Engineer: An arginine stands beside a hydrophobic patch on our target, a DUF86 domain-containing protein from Sphingobium. How does our 74-residue minibinder meet that site?

The target sequence is: MRIADRDANRLELILQLIADIERRLATMTIEMFLADRDERDLTAYRLATIGEETRQLSDALKNRHDLPWIQIYGMRNVVFHDYVSVDPDLIWGVAKSRLAALEAMCRAELDQHPS

The starting binder is: MEARLRRQIAQLYRDAAQLYDPEYREIAFRKVRGAERRVDAGEVTDELARKVLSYLVFIGWFGADTDADRALRQ

Predicted starting complex, target first:
């Protein structure tokens, strides 16, 4: 499988994970989120999976975009290895306000790459 | 460890100041001030160091003023 095909598959998975997060949180307030351990854990897992898929994207792709790549990958590490140190209001903040830029990048790359 | 924590806290203040969303900026500043108070009180522990690393990951997303972030604000 070519590198571009592997990148495209990962971008589609990242988009699905973003959509899943947005669907779950669309009708929640931060207060509802903080009170709901299952939603906090689910969102954290999805963010960590986005981080892992992002880590495996090609360097050529990542060099075309000015995103906080180190922080995105770091979510995977902190969630999987030190979850007690992760504050849920910061999970909410990333999920509600920072995924749009990553989503836009994924869509732009997929538009340039025939599957 | 203390010198590293203070450098990281200084970076976190810079990251938090870059946030354009005032709600998340206030959350971020509260976290960073809390970590600073713990270091000032002599709490230089592995637990605090891990907490500060978590902040660098999550607040750094908030604090990034990337071309994509600027474009989305347009």
């Amino acid at each position: 499988m070519r590198i571009a095909d592997r990148d495209a598959n990962r971008l589609e998975l990242i988009l699905q994970l973003i959509a899943d997060i947005e669907r779950r949180l669309a009708t929640m307030t931060i207060e509802m989120f903080l009170a709901d351990r299952d939603e906090r854990d689910l969102t954290a897992y999805r963010l960590a999976t986005i981080g892992e898929e992002t880590r495996q994207l090609s360097d050529a792709l990542k060099n075309r975009h000015d995103l906080p790549w180190i922080q995105i990958y770091g979510m995977r590490n902190v969630v999987f290895h030190d979850y007690v140190s992760v504050d849920p209001d910061l999970i909410w903040g990333v999920a509600k306000s920072r995924l749009a830029a990553l989503e836009a990048m994924c869509r732009a790359e997929l538009d340039q790459h025939p599957s | 460890m203390e010198a590293r924590l203070r450098r990281q806290i200084a970076q976190l203040y810079r990251d938090a100041a870059q946030l354009y969303d005032p709600e998340y900026r206030e959350i971020a500043f509260r976290k960073v001030r809390g970590a600073e108070r713990r270091v000032d009180a002599g709490e230089v522990t592995d637990e605090l160091a891990r907490k500060v690393l978590s902040y660098l990951v999550f607040i750094g997303w908030f604090g990034a003023d990337t071309d994509a972030d600027r474009a989305l604000r347009q």

Analyst: Structures and outcomes here are all computed rather than measured, with each mutation's effect inferred from a predicted interface. That arginine is target R98, which pairs with binder D69. The binder's third helix lays V57, F58 and W61 across a patch including target M75, L90 and V94, while binder K31 and K51 face an acidic edge at target D87 and D89. Each step is compared with the parent sequence, the best design so far. Residues belong to the binder unless I assign them to the target.

Engineer: What happens with I27F in helix 2 and D67A in helix 4?

Analyst: Predicted affinity falls sharply. In the parent sequence, I27 rests against target D89, and D67 makes a backbone hydrogen bond to target D66. The variant cannot be placed reliably on the target, and this step cannot separate the added bulk from the lost carboxylate.

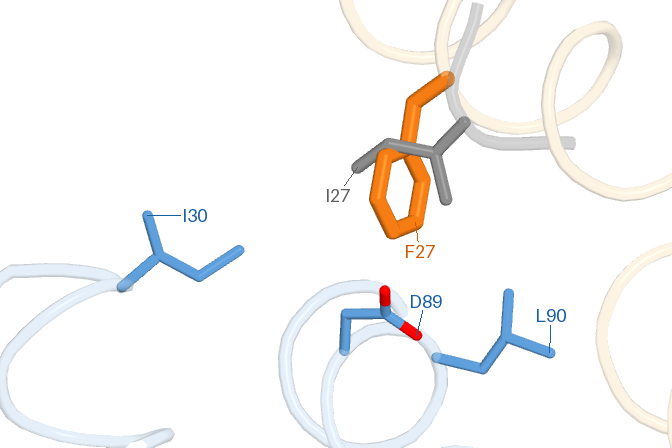
I27F is shown near target I30, D89 and L90, with the old side chain gray, the new one orange and target residues blue. These views use one predicted model apiece and draw its polar contacts as dashes; the text follows the consensus of the predictions, so the two can differ.

Engineer: And A64F, in the loop after helix 3?

Analyst: Predicted binding is about the same. The backbone hydrogen bond to target R98 survives, and the ring adds packing against target D66, L67 and P68. Covering that loop brings no evident benefit, so alanine stays.

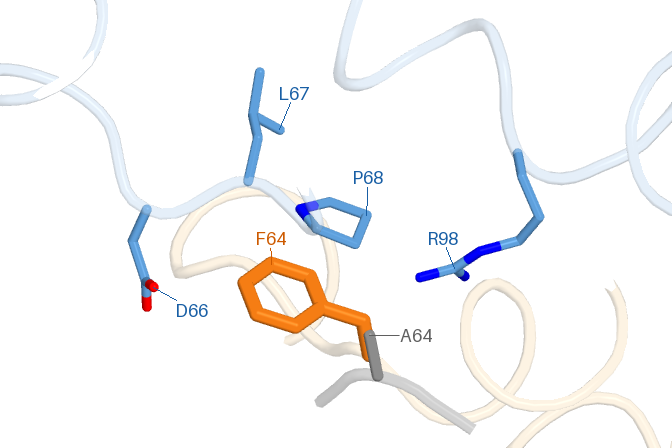
A64F is shown with target D66, L67, P68 and R98.

Engineer: What does F58Y do in helix 3?

Analyst: It makes a much poorer predicted binder. F58 nestles among target M75, V86, L90, I91 and V94. Tyrosine adds a hydroxyl that may be hard to accommodate in those greasy surroundings, though no dependable structure emerges to confirm it.

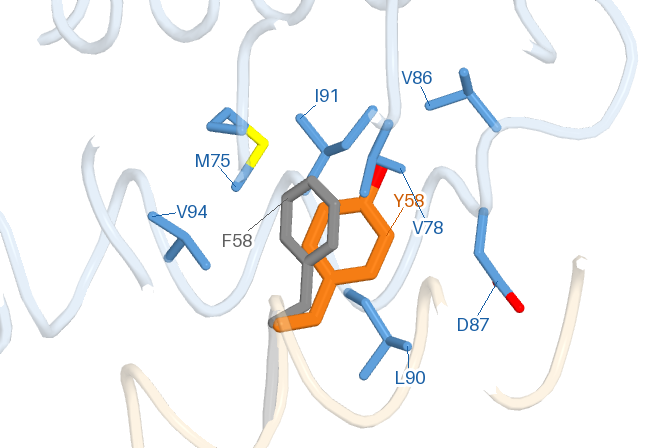
F58Y is shown among target M75, V86, L90, I91 and V94.

Engineer: How about K31E, in helix 2?

Analyst: Predicted affinity decreases greatly. K31 forms salt bridges with target D87 and D89 and leans on target L90. Glutamate would probably repel those aspartates, and the prediction finds no convincing way to dock the variant.

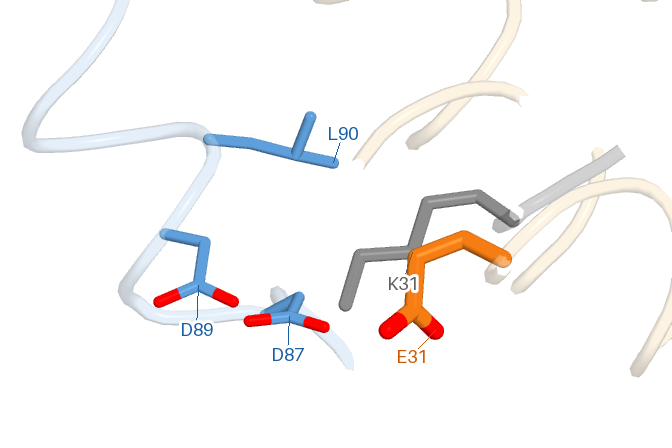
K31E is shown with target D87, D89 and L90.

Engineer: Take E23D in helix 2 with L72R in helix 4.

Analyst: The pair comes out level in the prediction and is not kept. E23 only grazes target I30, and the shorter aspartate has no lasting contact. L72 brushes target A100 and A101, while arginine brushes just the former. Both positions appear peripheral.

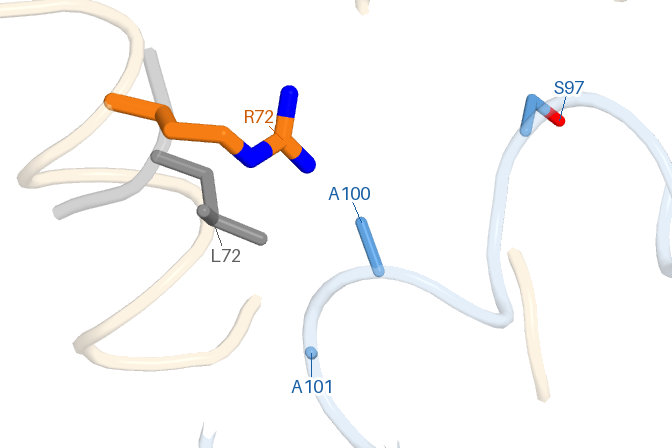
L72R is shown near target S97, A100 and A101.

Engineer: What about reversing a charge with D67R?

Analyst: Predicted affinity hardly moves. Arginine removes a negative charge close to target D66, but also loses the backbone hydrogen bond to it. The effects may cancel, or both may be small.

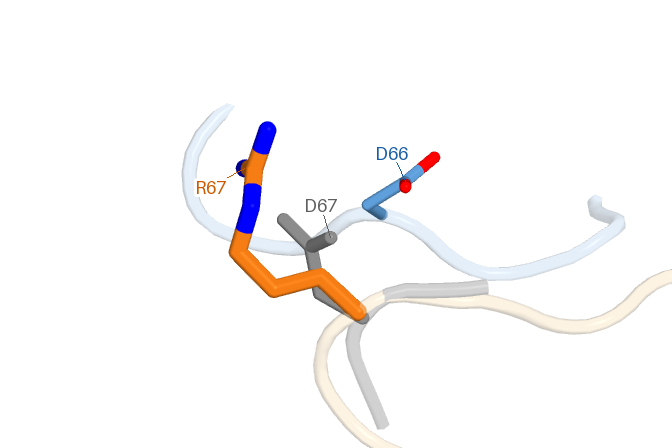
D67R is shown with target D66.

Engineer: And the charge reversal E23K?

Analyst: Predicted binding is essentially unchanged. The faint contact with target I30 disappears, as does W61's packing against target Q71. Lysine finds no steady partner, which suggests that charge here matters little in this arrangement.

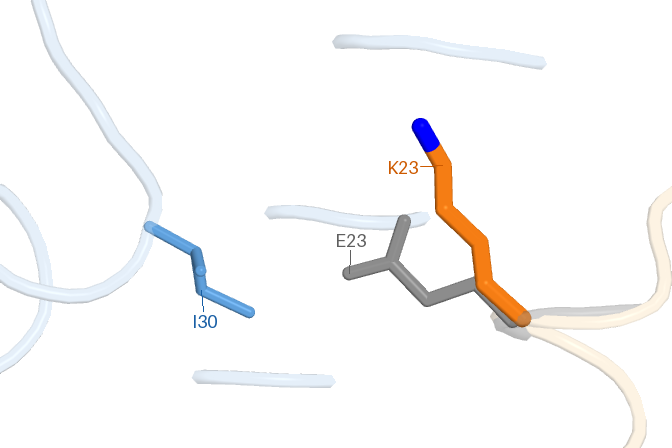
E23K is shown with target I30.

Engineer: What comes of K51Y, in helix 3?

Analyst: It comes out far behind in the prediction. K51 lies against target S85 and forms a salt bridge with target D87. The variant has no trustworthy placement, plausibly because a bulky, neutral ring cannot replace that flexible, charged link.

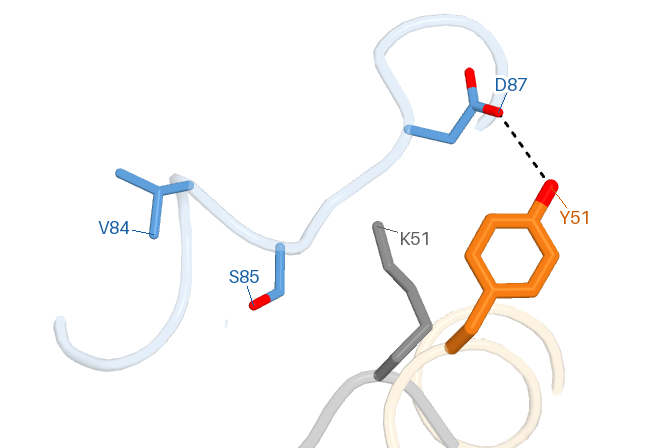
K51Y is shown with target V84, S85 and D87.

Engineer: How does D69E fare, in helix 4?

Analyst: Predicted affinity rises sharply, and this becomes the parent sequence. Aspartate pairs with target R98, whereas glutamate, one carbon longer, packs against target I70. Elsewhere, E23 gains a hydrogen bond to target W92 and G60 a backbone hydrogen bond to target Q71. W61 loses its backbone bond to target R98 and its contact with target L99. Since the charge is unchanged, the gain may reflect this wider resettling.

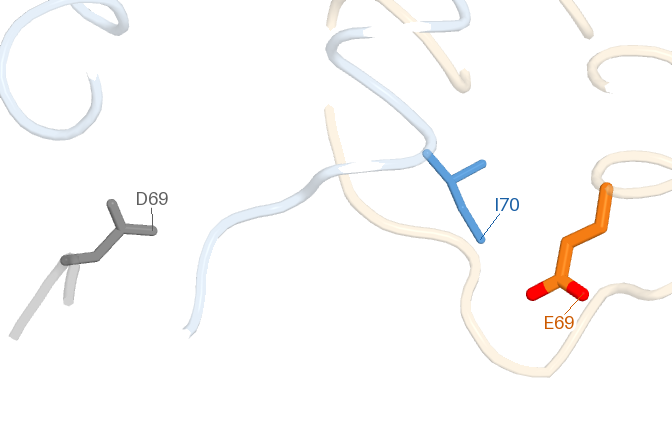
D69E is shown near target I70, with the old binder laid onto the new pose.

Engineer: What does D67A do alone on that parent sequence?

Analyst: Predicted binding is much weaker. D67 has no persistent target contact here, and alanine merely skims target D66, so local contacts do not explain it. Farther away, the hydrogen bonds from E23 to target W92 and from I59's backbone to target R98 vanish, although W61 and F62 gain packing.

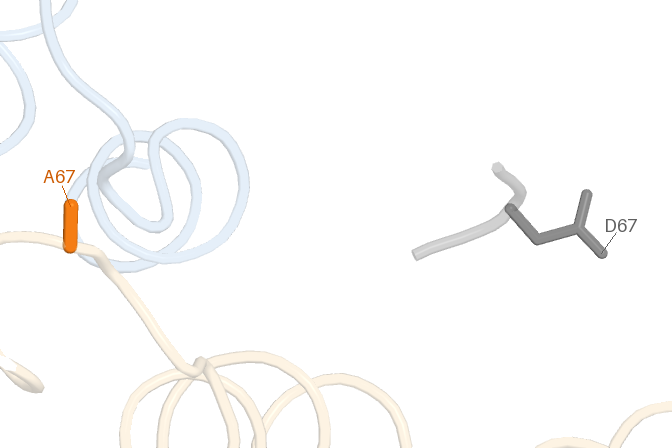
D67A is shown with the old binder laid onto the new pose and no target residue close enough to draw.

Engineer: Back in helix 3, what about F58I?

Analyst: Predicted affinity falls a long way. Phenylalanine reaches target M75, V78, V86, L90 and V94, while isoleucine keeps only target M75 and L90. The binder shifts, losing hydrogen bonds to target W92 and R98. The smaller side chain may unseat it without gaining enough in return, so hydrophobicity alone seems insufficient.

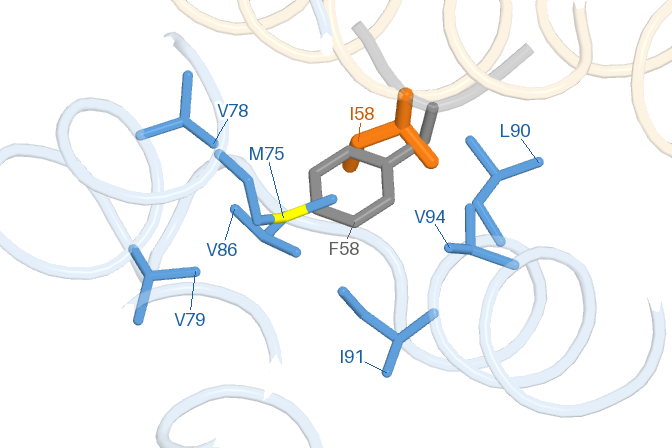
F58I is shown among target M75, V78, V86, L90 and V94.

Engineer: And Y24D, in helix 2?

Analyst: That is a far poorer predicted binder. Y24 lies over target G93 and R98, while aspartate holds on to nothing. The binder moves, and I27 and S54 lose their packing against target D89 and S85, respectively. A broad ring probably covers the exposed surface around a glycine as a short acid cannot.

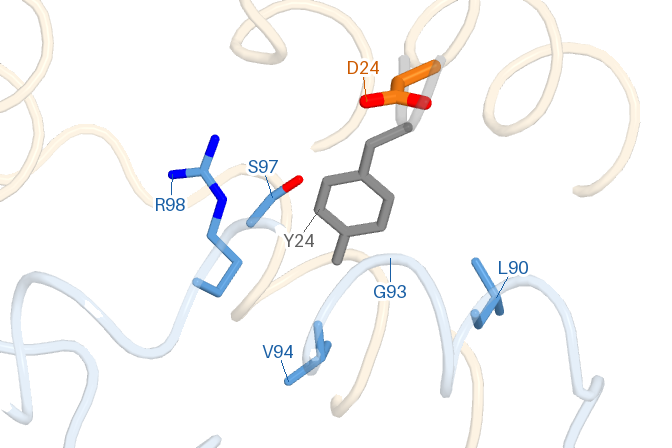
Y24D is shown with target L90, G93, V94, S97 and R98.

Engineer: What about D21E, in the loop before helix 2, together with F58T?

Analyst: Predicted affinity increases, and both mutations enter the parent sequence. D21 rests on target S97, whereas the longer glutamate forms a salt bridge with target R98. Threonine keeps only target L90 from the ring's contacts. As the binder shifts, Y24 takes over from E23 in hydrogen bonding to target W92, and K51 bonds to the backbone of target S85. These links may offset the lost packing, but neither mutation can be credited alone.

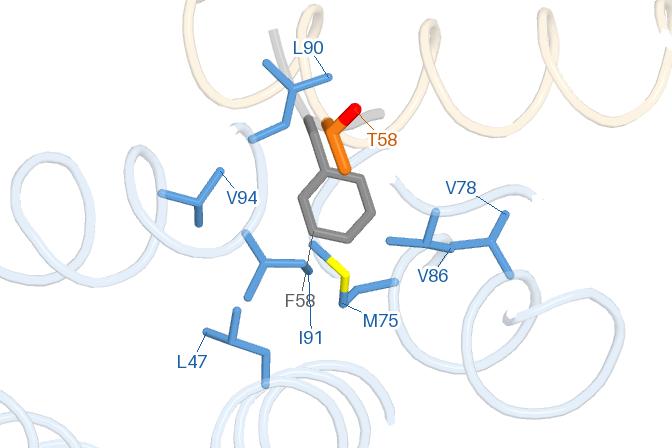
F58T is shown among target M75, V78, V86, L90 and V94.

Engineer: How does F62L compare, at the end of helix 3?

Analyst: It comes out ahead in the prediction and is carried forward. Leucine trades target L90 for target V94, keeping the packing against target G93 and R98 and the backbone hydrogen bond to that arginine. W61 now also packs against target R98. The smaller hydrophobic side chain may let this end of the helix sit more snugly.

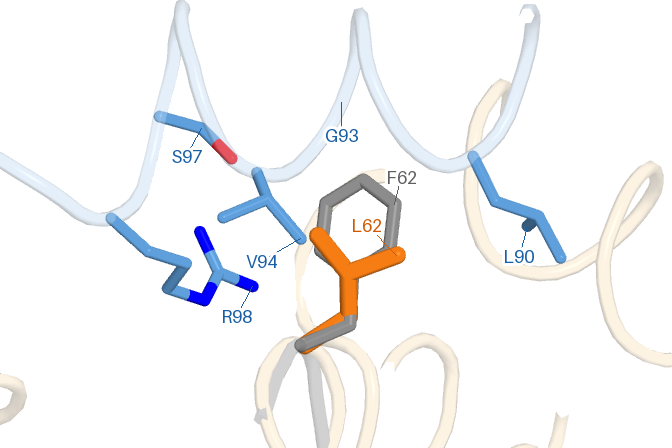
F62L is shown with target L90, G93, V94, S97 and R98.

Engineer: What is the effect of K31S?

Analyst: Predicted affinity decreases steeply. Serine scarcely reaches target D87, giving up lysine's salt bridges and its packing against target L90. K51 also loses its bond to target S85, and gains elsewhere, including a salt bridge from E69 to target R98, do not compensate. Together with K31E, this suggests a need for length and positive charge.

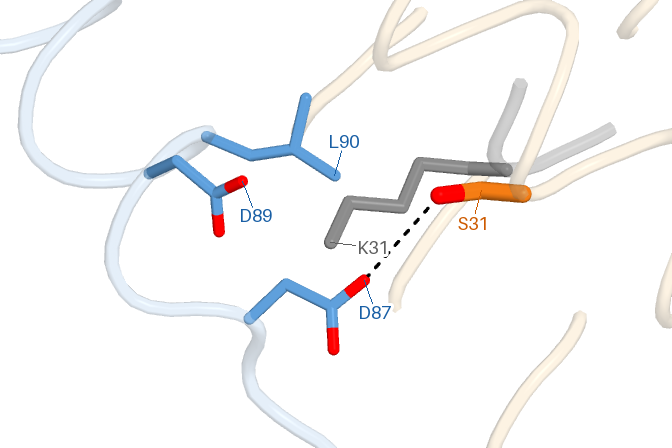
K31S is shown with target D87, D89 and L90.

Engineer: And S54A, in helix 3?

Analyst: Predicted affinity holds steady. Alanine loses the hydrogen bond to the backbone of target S85 but still fits against target S85 and V86. The hydroxyl looks dispensable, though the parent sequence keeps serine.

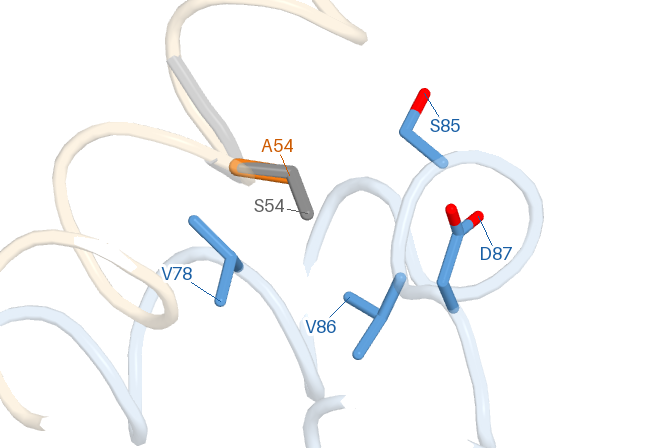
S54A is shown with target V78, S85, V86 and D87.

Engineer: What does D67K give?

Analyst: An equally good predicted binder, roughly, so aspartate stays. Lysine retains the backbone hydrogen bond and packing with target D66 while removing the like-charge pairing. As with arginine, relieving that apparent repulsion seems to buy little.

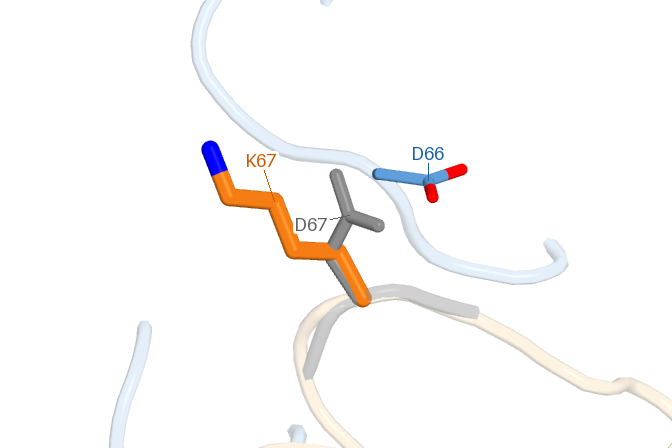
D67K is shown with target D66.

Engineer: What about E69D, restoring the starting residue?

Analyst: Predicted binding stays much the same, and glutamate is retained. E69 now packs against target R98, while aspartate only grazes target S97, R98 and A101. T66 and D67 also loosen their hold on target D66. Glutamate's earlier advantage apparently depends on the surrounding sequence and how the binder sits.

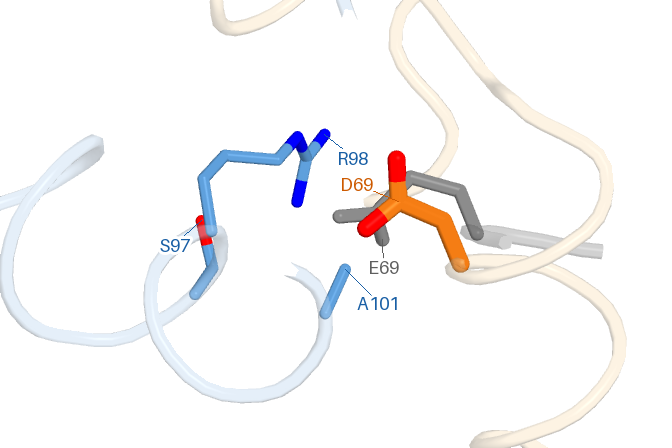
E69D is shown with target S97, R98 and A101.

Engineer: And V57R, in helix 3?

Analyst: Predicted binding is far weaker. Valine fits against target G74, M75 and V78, while arginine trades the methionine for target N77. K31 also loses its packing against target L90, and K51 against target S85. A long, charged side chain probably suits this compact, nonpolar spot poorly.

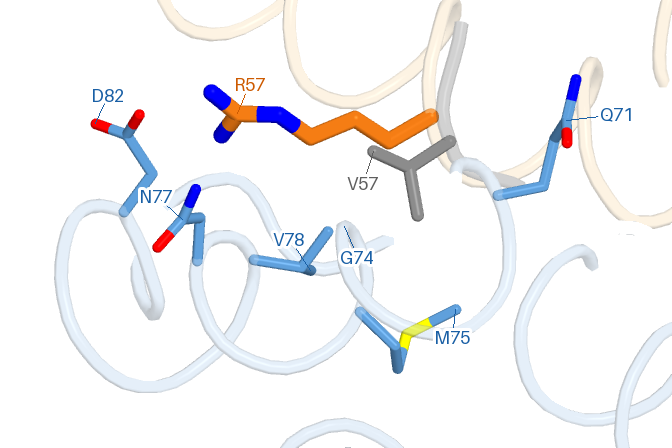
V57R is shown with target G74, M75, N77 and V78.

Engineer: Which design is best overall?

Analyst: The one carrying D21E, F58T, F62L and D69E, a far better predicted binder than the start, with a confidently modelled interface.

Its sequence is: MEARLRRQIAQLYRDAAQLYEPEYREIAFRKVRGAERRVDAGEVTDELARKVLSYLVTIGWLGADTDAERALRQ

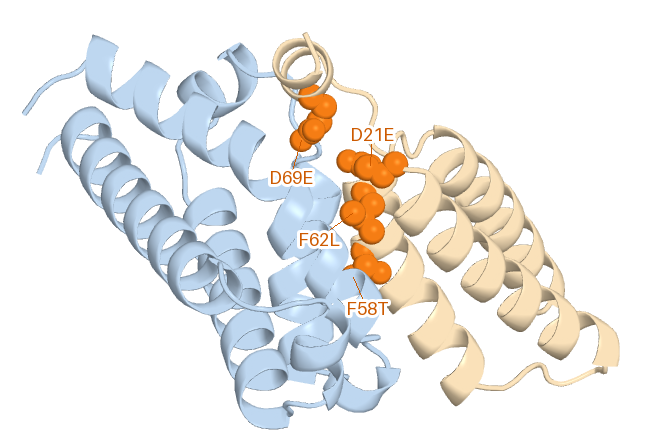
The final complex is shown with the target pale blue, the binder pale orange and the side chains of D21E, F58T, F62L and D69E as orange spheres.

Engineer: So what does this target want from a binder?

Analyst: The predictions favor long, positive side chains at binder positions 31 and 51, facing the acidic edge at target D87 and D89, and an aromatic ring at 24 over target G93. Along helix 3, they favor compact, nonpolar valine at 57 and leucine at 62. W61 spans the hydrophobic patch, though no step tests it.

Near target R98, the favored design has glutamates at 21 and 69. The first is supported only together with threonine at 58, and the second helps in one background but makes little difference in another.

The predictions argue against removing either lysine, or placing aspartate at 24, arginine at 57, tyrosine or isoleucine at 58, or alanine at 67. They are largely indifferent to the mutations tried at 23, 54, 64 and 72, and to a positive charge at 67.